Side-chain choices in a minibinder for 7-cyano-7-deazaguanine reductase

Our target is NADPH-dependent 7-cyano-7-deazaguanine reductase from a Planctomycetota bacterium. The site spans strands, loops and part of a helix, mixing nonpolar side chains with several arginines. We begin with a helical minibinder of 69 residues. Every complex here is modelled, and every binding outcome is predicted rather than measured.

Target sequence: MARARSSAQTSKSTSRTGKHLPSATLGKRRDTPFTYAPKLLEAVPLSTSREFVCDRMWVSNNCLRFTSLCPVTGQPDWADIYLNYIPATQLVESKSFKEYLGSFRMHGDFHEDVCRIICDDLVRLLAPRYLEVIGQFDSRGSIAIWPFVQYAEPSDEAMQKLLSDRLSGYAPGKYAPQYPRTV

Starting binder: GIEFLEELLRRFGDDENARELLEWLIRYAREAGEDFEDEEEFWQLIYAWLERFAKVNGNEELARYLAEQ

Predicted structure:
Amino acid sequence: MARARSSAQTSKSTSRTGKHLPSATLGKRRDTPFTYAPKLLEAVPLSTSREFVCDRMWVSNNCLRFTSLCPVTGQPDWADIYLNYIPATQLVESKSFKEYLGSFRMHGDFHEDVCRIICDDLVRLLAPRYLEVIGQFDSRGSIAIWPFVQYAEPSDEAMQKLLSDRLSGYAPGKYAPQYPRTV
Amino acid sequence: GIEFLEELLRRFGDDENARELLEWLIRYAREAGEDFEDEEEFWQLIYAWLERFAKVNGNEELARYLAEQ
Repeated sequence: MARARSSAQTSKSTSRTGKHLPSATLGKRRDTPFTYAPKLLEAVPLSTSREFVCDRMWVSNNCLRFTSLCPVTGQPDWADIYLNYIPATQLVESKSFKEYLGSFRMHGDFHEDVCRIICDDLVRLLAPRYLEVIGQFDSRGSIAIWPFVQYAEPSDEAMQKLLSDRLSGYAPGKYAPQYPRTV
Repeated sequence: GIEFLEELLRRFGDDENARELLEWLIRYAREAGEDFEDEEEFWQLIYAWLERFAKVNGNEELARYLAEQ
């Protein structure tokens, strides 16, 4: 995936793009390709091909360079989105999640609501034991907004305790997962 | 490519809101271009953002320029 042929970087000056299709697609209006699309999300069941003794786990998806639109100014917002969850029976399929997040690029909403939408969509799809979404949006007007949204299955006493403990232990603005810069 | 955005910045950068967007887009193109497998899709997004911005902010000169491209 990341072996993108062009570094954005030198930018395909328009004259160098002739080896691909012409820019007819660019010059011809198409249907909006970036429409919010929760139906892109897919779930994959946890394997039952064997009985796992260790069947409770955290799963983290660290999603870099997420974008959505400011609903007021029309300017794109740049964020990292962190999904952390404890599955019950379903995992989110990773390519579908990438495509789903990409569908927000023309979606205009407040940062807090974007994170709530993502959390709600994932909860509806996965029915997880616990799930949280942390958004870290770049500053706009000298303010950076970092929502922290949680869910735990209401009937799961252990996860309700986890939710409370997680909230009490969360230091706003201190979430900084370590991950490789290149992969 | 980025040269297109730099030209827009030269033409429309006297408007503070357009300048802010265009500088942001140049940074985005440099840093996020690898996230797209299809360069055509990337520039369609950039164009869609520019067009949306011009409409929301009533920047008719930019909107006209974009429509001519």

The binder's helix 2 lies against target Thr67, Pro76 and Trp78, while helix 3 meets target Phe34, Arg105 and Met106. Each variant is built on the running best, initially this starting design.

Q: How does Y28F compare with the running best in affinity for the target?

A: It is predicted to match closely, so the running best stands. In helix 2, binder Phe28 rests against target Thr67 and Trp78 just as the tyrosine does, suggesting that the hydroxyl is dispensable. The binder also shifts, bringing its Phe4 against target Leu21.

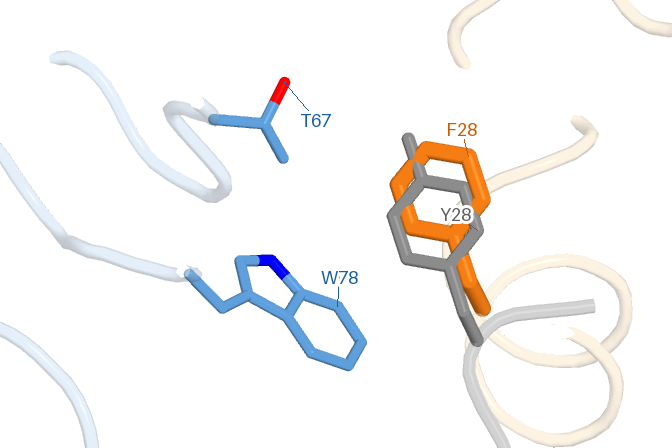
Y28F beside target Thr67 and Trp78, with the old side chain gray, the new one orange and target residues blue. The close-ups each come from a single predicted structure, whose polar contacts are dashed; a bond that most other predictions lack is treated as absent in the text.

Q: Would you expect L21F+E34M to help this binder engage the target?

A: No, predicted engagement seems unaffected, and neither mutation is kept. Both sit in helix 2. The larger binder Phe21 retains target Pro76 and reaches Gln75, while position 34 has no lasting contact before or after. Meanwhile, binder Val56 loses target Thr73, which may offset the gain.

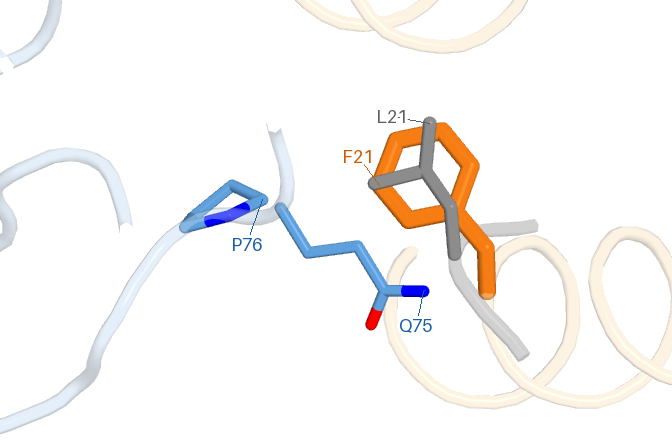
L21F with target Gln75 and Pro76.

Q: Suppose L45Y were present. Would this become a poorer binder?

A: Yes, it is predicted to be poorer, so leucine stays. Binder Leu45, in helix 3, nestles against target Phe34 and Arg105. With tyrosine, the binder cannot be placed reliably. Perhaps the bulky ring and polar hydroxyl fit this spot badly.

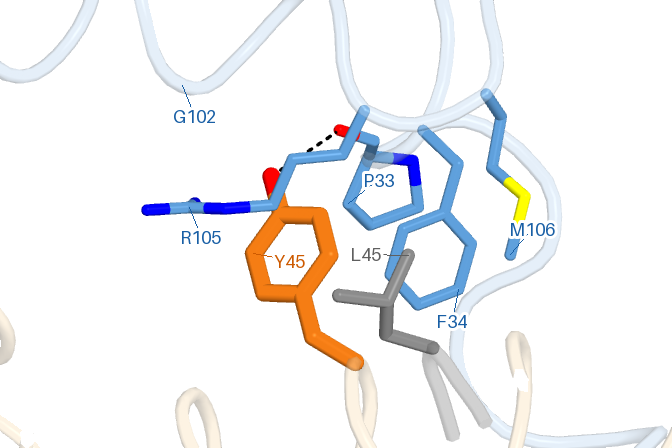
L45Y among target Phe34, Arg105 and Met106.

Q: Can I order E20L without worrying about losing binding?

A: Yes, predicted binding holds steady, though the mutation is not adopted. Binder Glu20, in helix 2, leans on target Gln75, whereas leucine finds no regular partner. That contact seems to contribute little here.

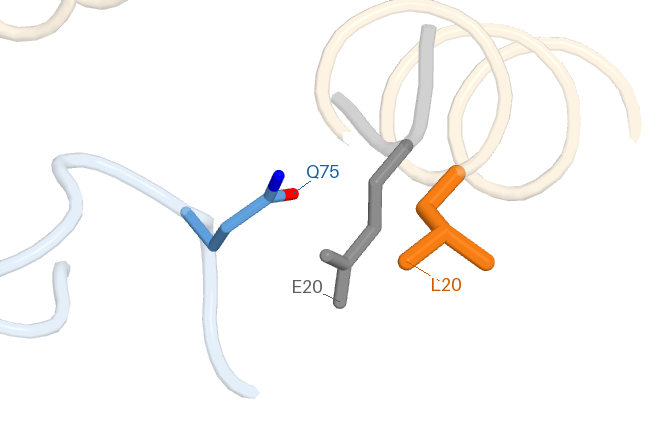
E20L near target Gln75.

Q: Where does E39V stand against the running best in affinity?

A: About level in the prediction, so we leave it behind. Neither glutamate nor valine at this helix 3 position holds a contact with the target, which may explain why removing the charge matters so little.

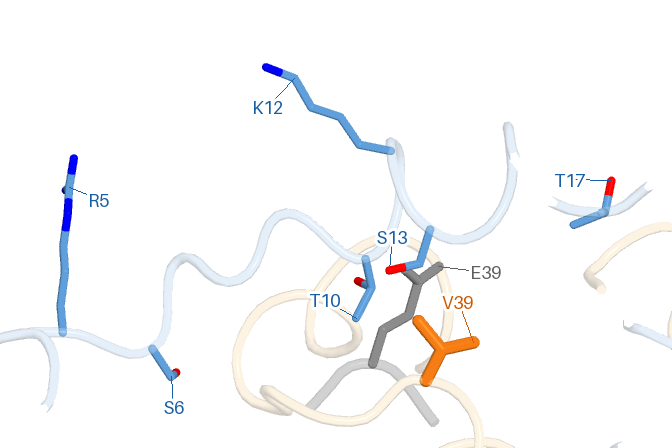
E39V with target residues including Arg5, Lys12 and Thr17.

Q: Should A18V+Q44E help the binder engage?

A: No, modelled engagement is much the same, and the running best stays. Binder position 18, in helix 2, remains without a stable contact. In helix 3, Glu44 trades glutamine's hydrogen bond to target Arg30 for packing against Arg29. Binder Glu20 also gains a salt bridge to target Arg140, with no evident net benefit.

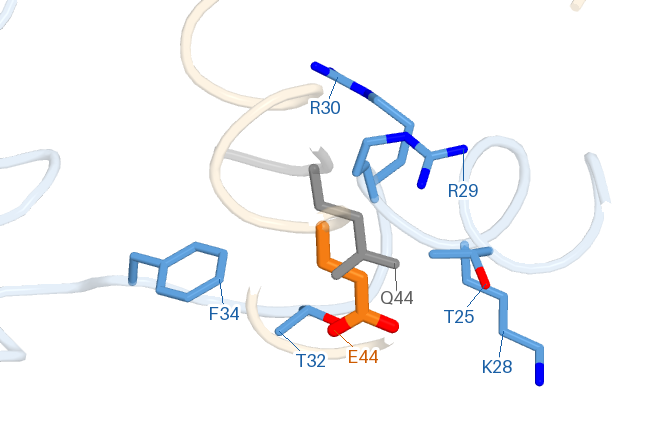
Q44E near target Arg29, Arg30 and Phe34.

Q: Suppose we introduce R27E. Would binding suffer?

A: No, it is predicted to be about as good as before, and we retain arginine. Reversing this helix 2 charge removes the salt bridge to target Asp138, but glutamate still lies against target Trp78. Binder Glu20 pairs with target Arg140, possibly compensating, while binder Tyr28 slips off target Thr67.

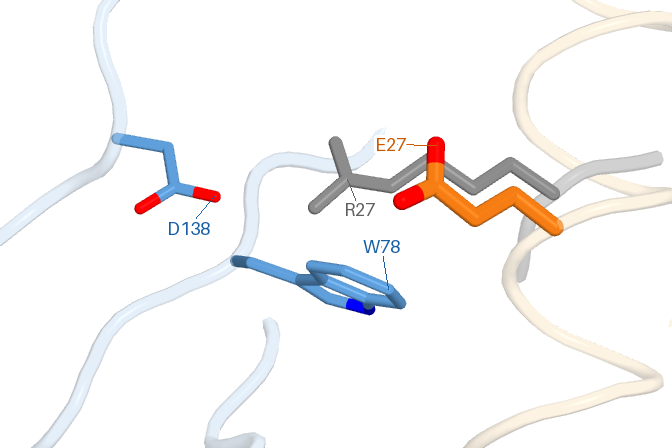
R27E with target Trp78 and Asp138.

Q: Can I order G33M+L45E+V56K and count on keeping binding?

A: No, predicted binding drops sharply, and the set is discarded. Binder Gly33, in helix 2, has no regular contact to lose, but in helix 3, Leu45 meets target Phe34 and Arg105, and Val56 meets target Thr73. The variant has no dependable placement. Putting charges at nonpolar packing positions is plausibly costly, although we cannot assign the loss to one mutation.

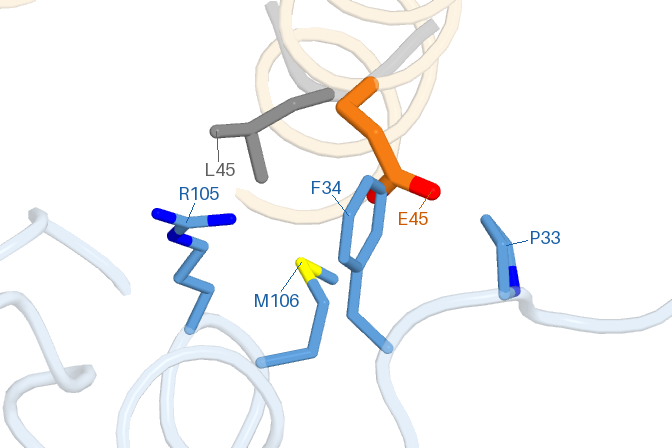
L45E laid onto the earlier design's pose, near target Phe34, Arg105 and Met106.

Q: How does the affinity of E34R+L45M compare with the running best?

A: It is predicted to fall far short, so neither mutation survives. Again, the model settles on no trustworthy arrangement. Binder Glu34 has no steady partner, so suspicion falls on replacing Leu45 against target Phe34 and Arg105. Methionine is also nonpolar, hinting that leucine's branched shape matters, but the charge reversal at position 34 could contribute.

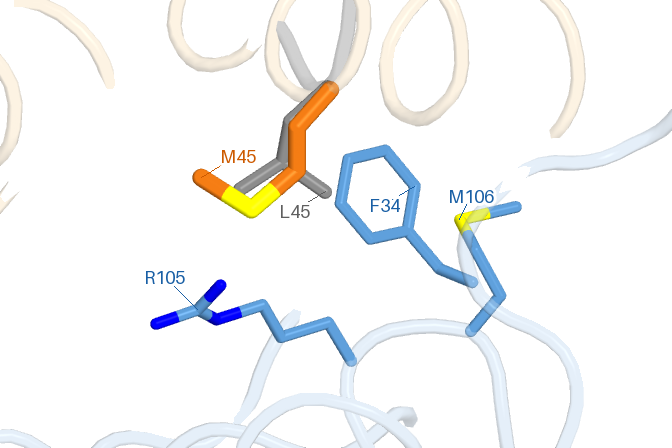
L45M laid onto the earlier design's pose, beside target Phe34, Arg105 and Met106.

Q: Would you expect W24F to help engagement?

A: Yes, it is predicted to help, and this variant becomes the running best. In helix 2, the smaller ring keeps target Pro76 and Trp78 but gives up Thr67, as does binder Tyr28. The backbone of binder Asn17 now hydrogen-bonds to target Gln75, and binder Glu20 pairs with target Arg140. A smaller ring may let the helix settle better. The salt bridge alone is an unlikely explanation, since we have seen it in neutral variants.

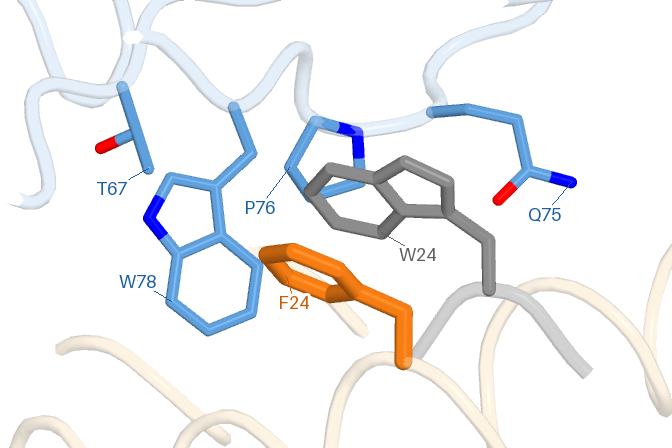
W24F among target Thr67, Gln75, Pro76 and Trp78.

Q: Suppose E20D+F24L+Y28E were present. Would the binder be poorer?

A: Yes, far poorer by prediction, so the W24F design stands. These helix 2 mutations shorten the side chain that reaches target Arg140 and remove the rings at binder positions 24 and 28, both of which touch target Trp78. No reliable complex emerges. Lost aromatic packing is a reasonable guess, but the effects cannot be separated.

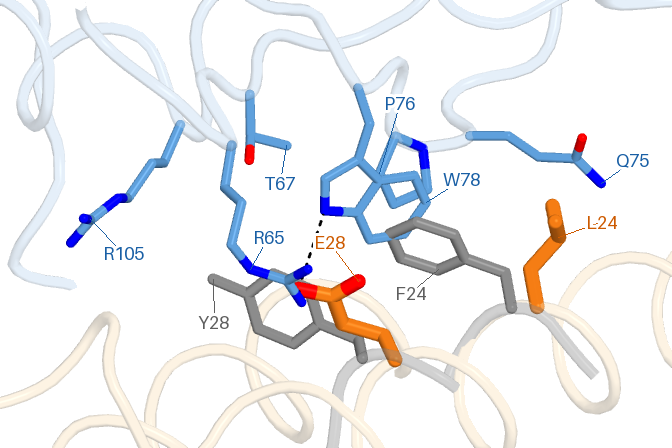
F24L+Y28E with target residues including Thr67, Pro76 and Trp78.

Q: Could I order Q44E+N57Q without sacrificing binding?

A: Yes, binding is expected to hold, though the pair is not carried forward. In helix 3, binder Gln44 now rests on target Phe34, while glutamate only grazes Phe34 and Arg30. Binder Gln57 preserves asparagine's hydrogen bond to the target Thr73 backbone, so either amide seems to serve. A backbone hydrogen bond from binder Asp35 to target Lys98 disappears without apparent cost.

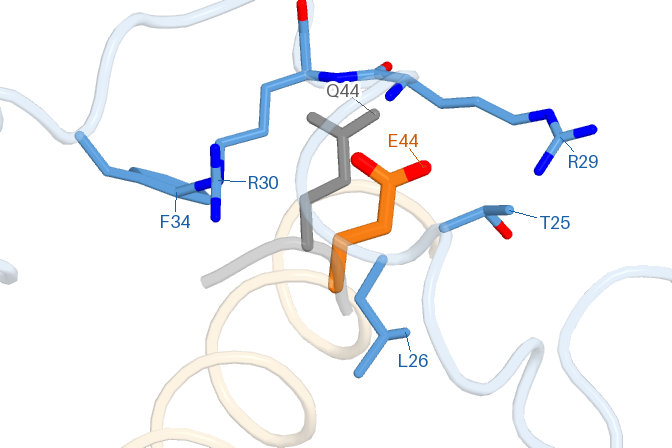
Q44E beside target Arg29, Arg30 and Phe34.

Q: How does E34D+Y47R measure up to the running best in affinity?

A: It is predicted to outperform it, and both mutations are kept. Binder Asp34 merely brushes target Arg16. In helix 3, Tyr47 touches target Leu21 and Leu26; arginine keeps Leu26, lies along target Arg29 and hydrogen-bonds to the target Gly27 backbone. Its long chain and polar tip may suit this loop despite the nearby positive charge of Arg29.

The binder also gains packing from its Phe4 to target Leu26 and its Gln44 to target Gly27, and a hydrogen bond from its Glu40 to the target Lys28 backbone. A closer hold on the loop could explain the gain, although neither mutation is tested alone.

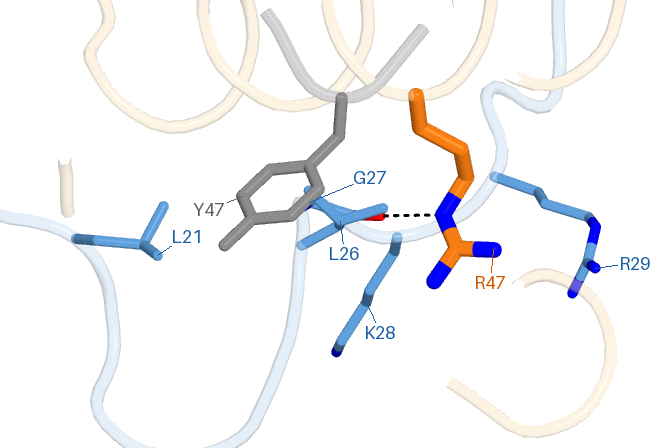
Y47R with target Leu21, Leu26, Gly27, Lys28 and Arg29.

Q: Would you expect F4Y+Y28F+Y65W to help the binder engage?

A: Yes, modelled engagement improves, and all three join the running best. In helix 1, binder Tyr4 retains target Leu26 and adds Thr25. Position 28 touches target Thr67 and Trp78 with either ring, and position 65, in helix 4, has no persistent contact either way. Binder Glu20 regains target Gln75, while binder Asp35 loses its backbone bond to target Lys98. The wider loop contact may help, and Y28F alone was neutral earlier, but credit belongs to the set.

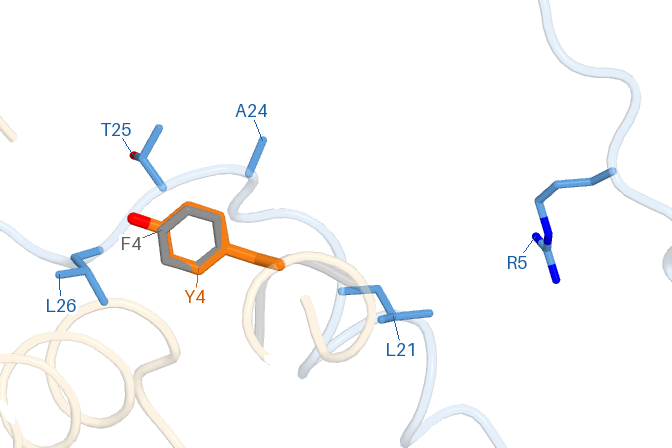
F4Y near target Leu21, Thr25 and Leu26.

Q: Suppose we add D35E+Q44L+R52Y. Would that make a poorer binder?

A: Yes, predicted binding is poorer, and the running best stays. In helix 2, binder Glu35 keeps the salt bridge to target Arg65 and adds one to Lys98. In helix 3, Tyr52 retains target Leu69 and Met106 and adds Gly74. However, binder Gln44 packs against target Gly27, Arg30 and Phe34 and hydrogen-bonds to the Lys28 backbone, whereas leucine only skims Pro22 and Phe34.

New contacts form elsewhere, but binder Tyr4, Glu40 and Trp43 lose target Thr25, Lys28 and Leu26, respectively. Loosening the hold on this loop may outweigh the gains, though no single mutation can be blamed.

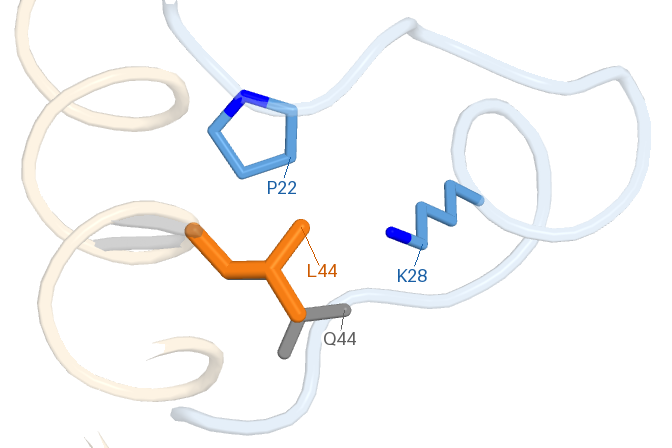
Q44L near target Pro22 and Lys28, with the old binder laid onto the new pose.

The overall best design carries F4Y+W24F+Y28F+E34D+Y47R+Y65W. It is predicted to bind far better than the start, and its interface is modelled with confidence.

Final binder: GIEYLEELLRRFGDDENARELLEFLIRFAREAGDDFEDEEEFWQLIRAWLERFAKVNGNEELARWLAEQ

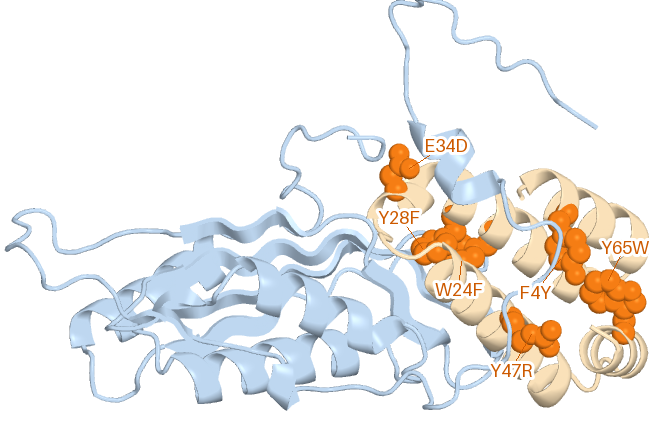
The final complex, with the target pale blue, the binder pale orange and side chains that differ from the start as orange spheres.

For this target, the predictions favor a nonpolar center with polar contacts around it. On binder helix 2, that means aromatic rings against target Thr67, Pro76 and Trp78: phenylalanine over tryptophan at position 24, and phenylalanine or tyrosine at 28. On helix 3, they favor Leu45 against target Phe34, Arg105 and Met106. Binder Ala48 and Trp49 share this central packing, although neither is varied.

Along the target loop from Thr25 to Arg30, the favored design combines packing by binder Tyr4 and Trp43 with side chains that hydrogen-bond to the target backbone: Glu40, Gln44 and Arg47. Binder positions 20, 27 and 39 each tolerate the single mutation tried. The predictions argue against replacing Leu45 and, on the evidence of combined mutations, against removing both helix 2 rings or making position 44 nonpolar once it engages the loop.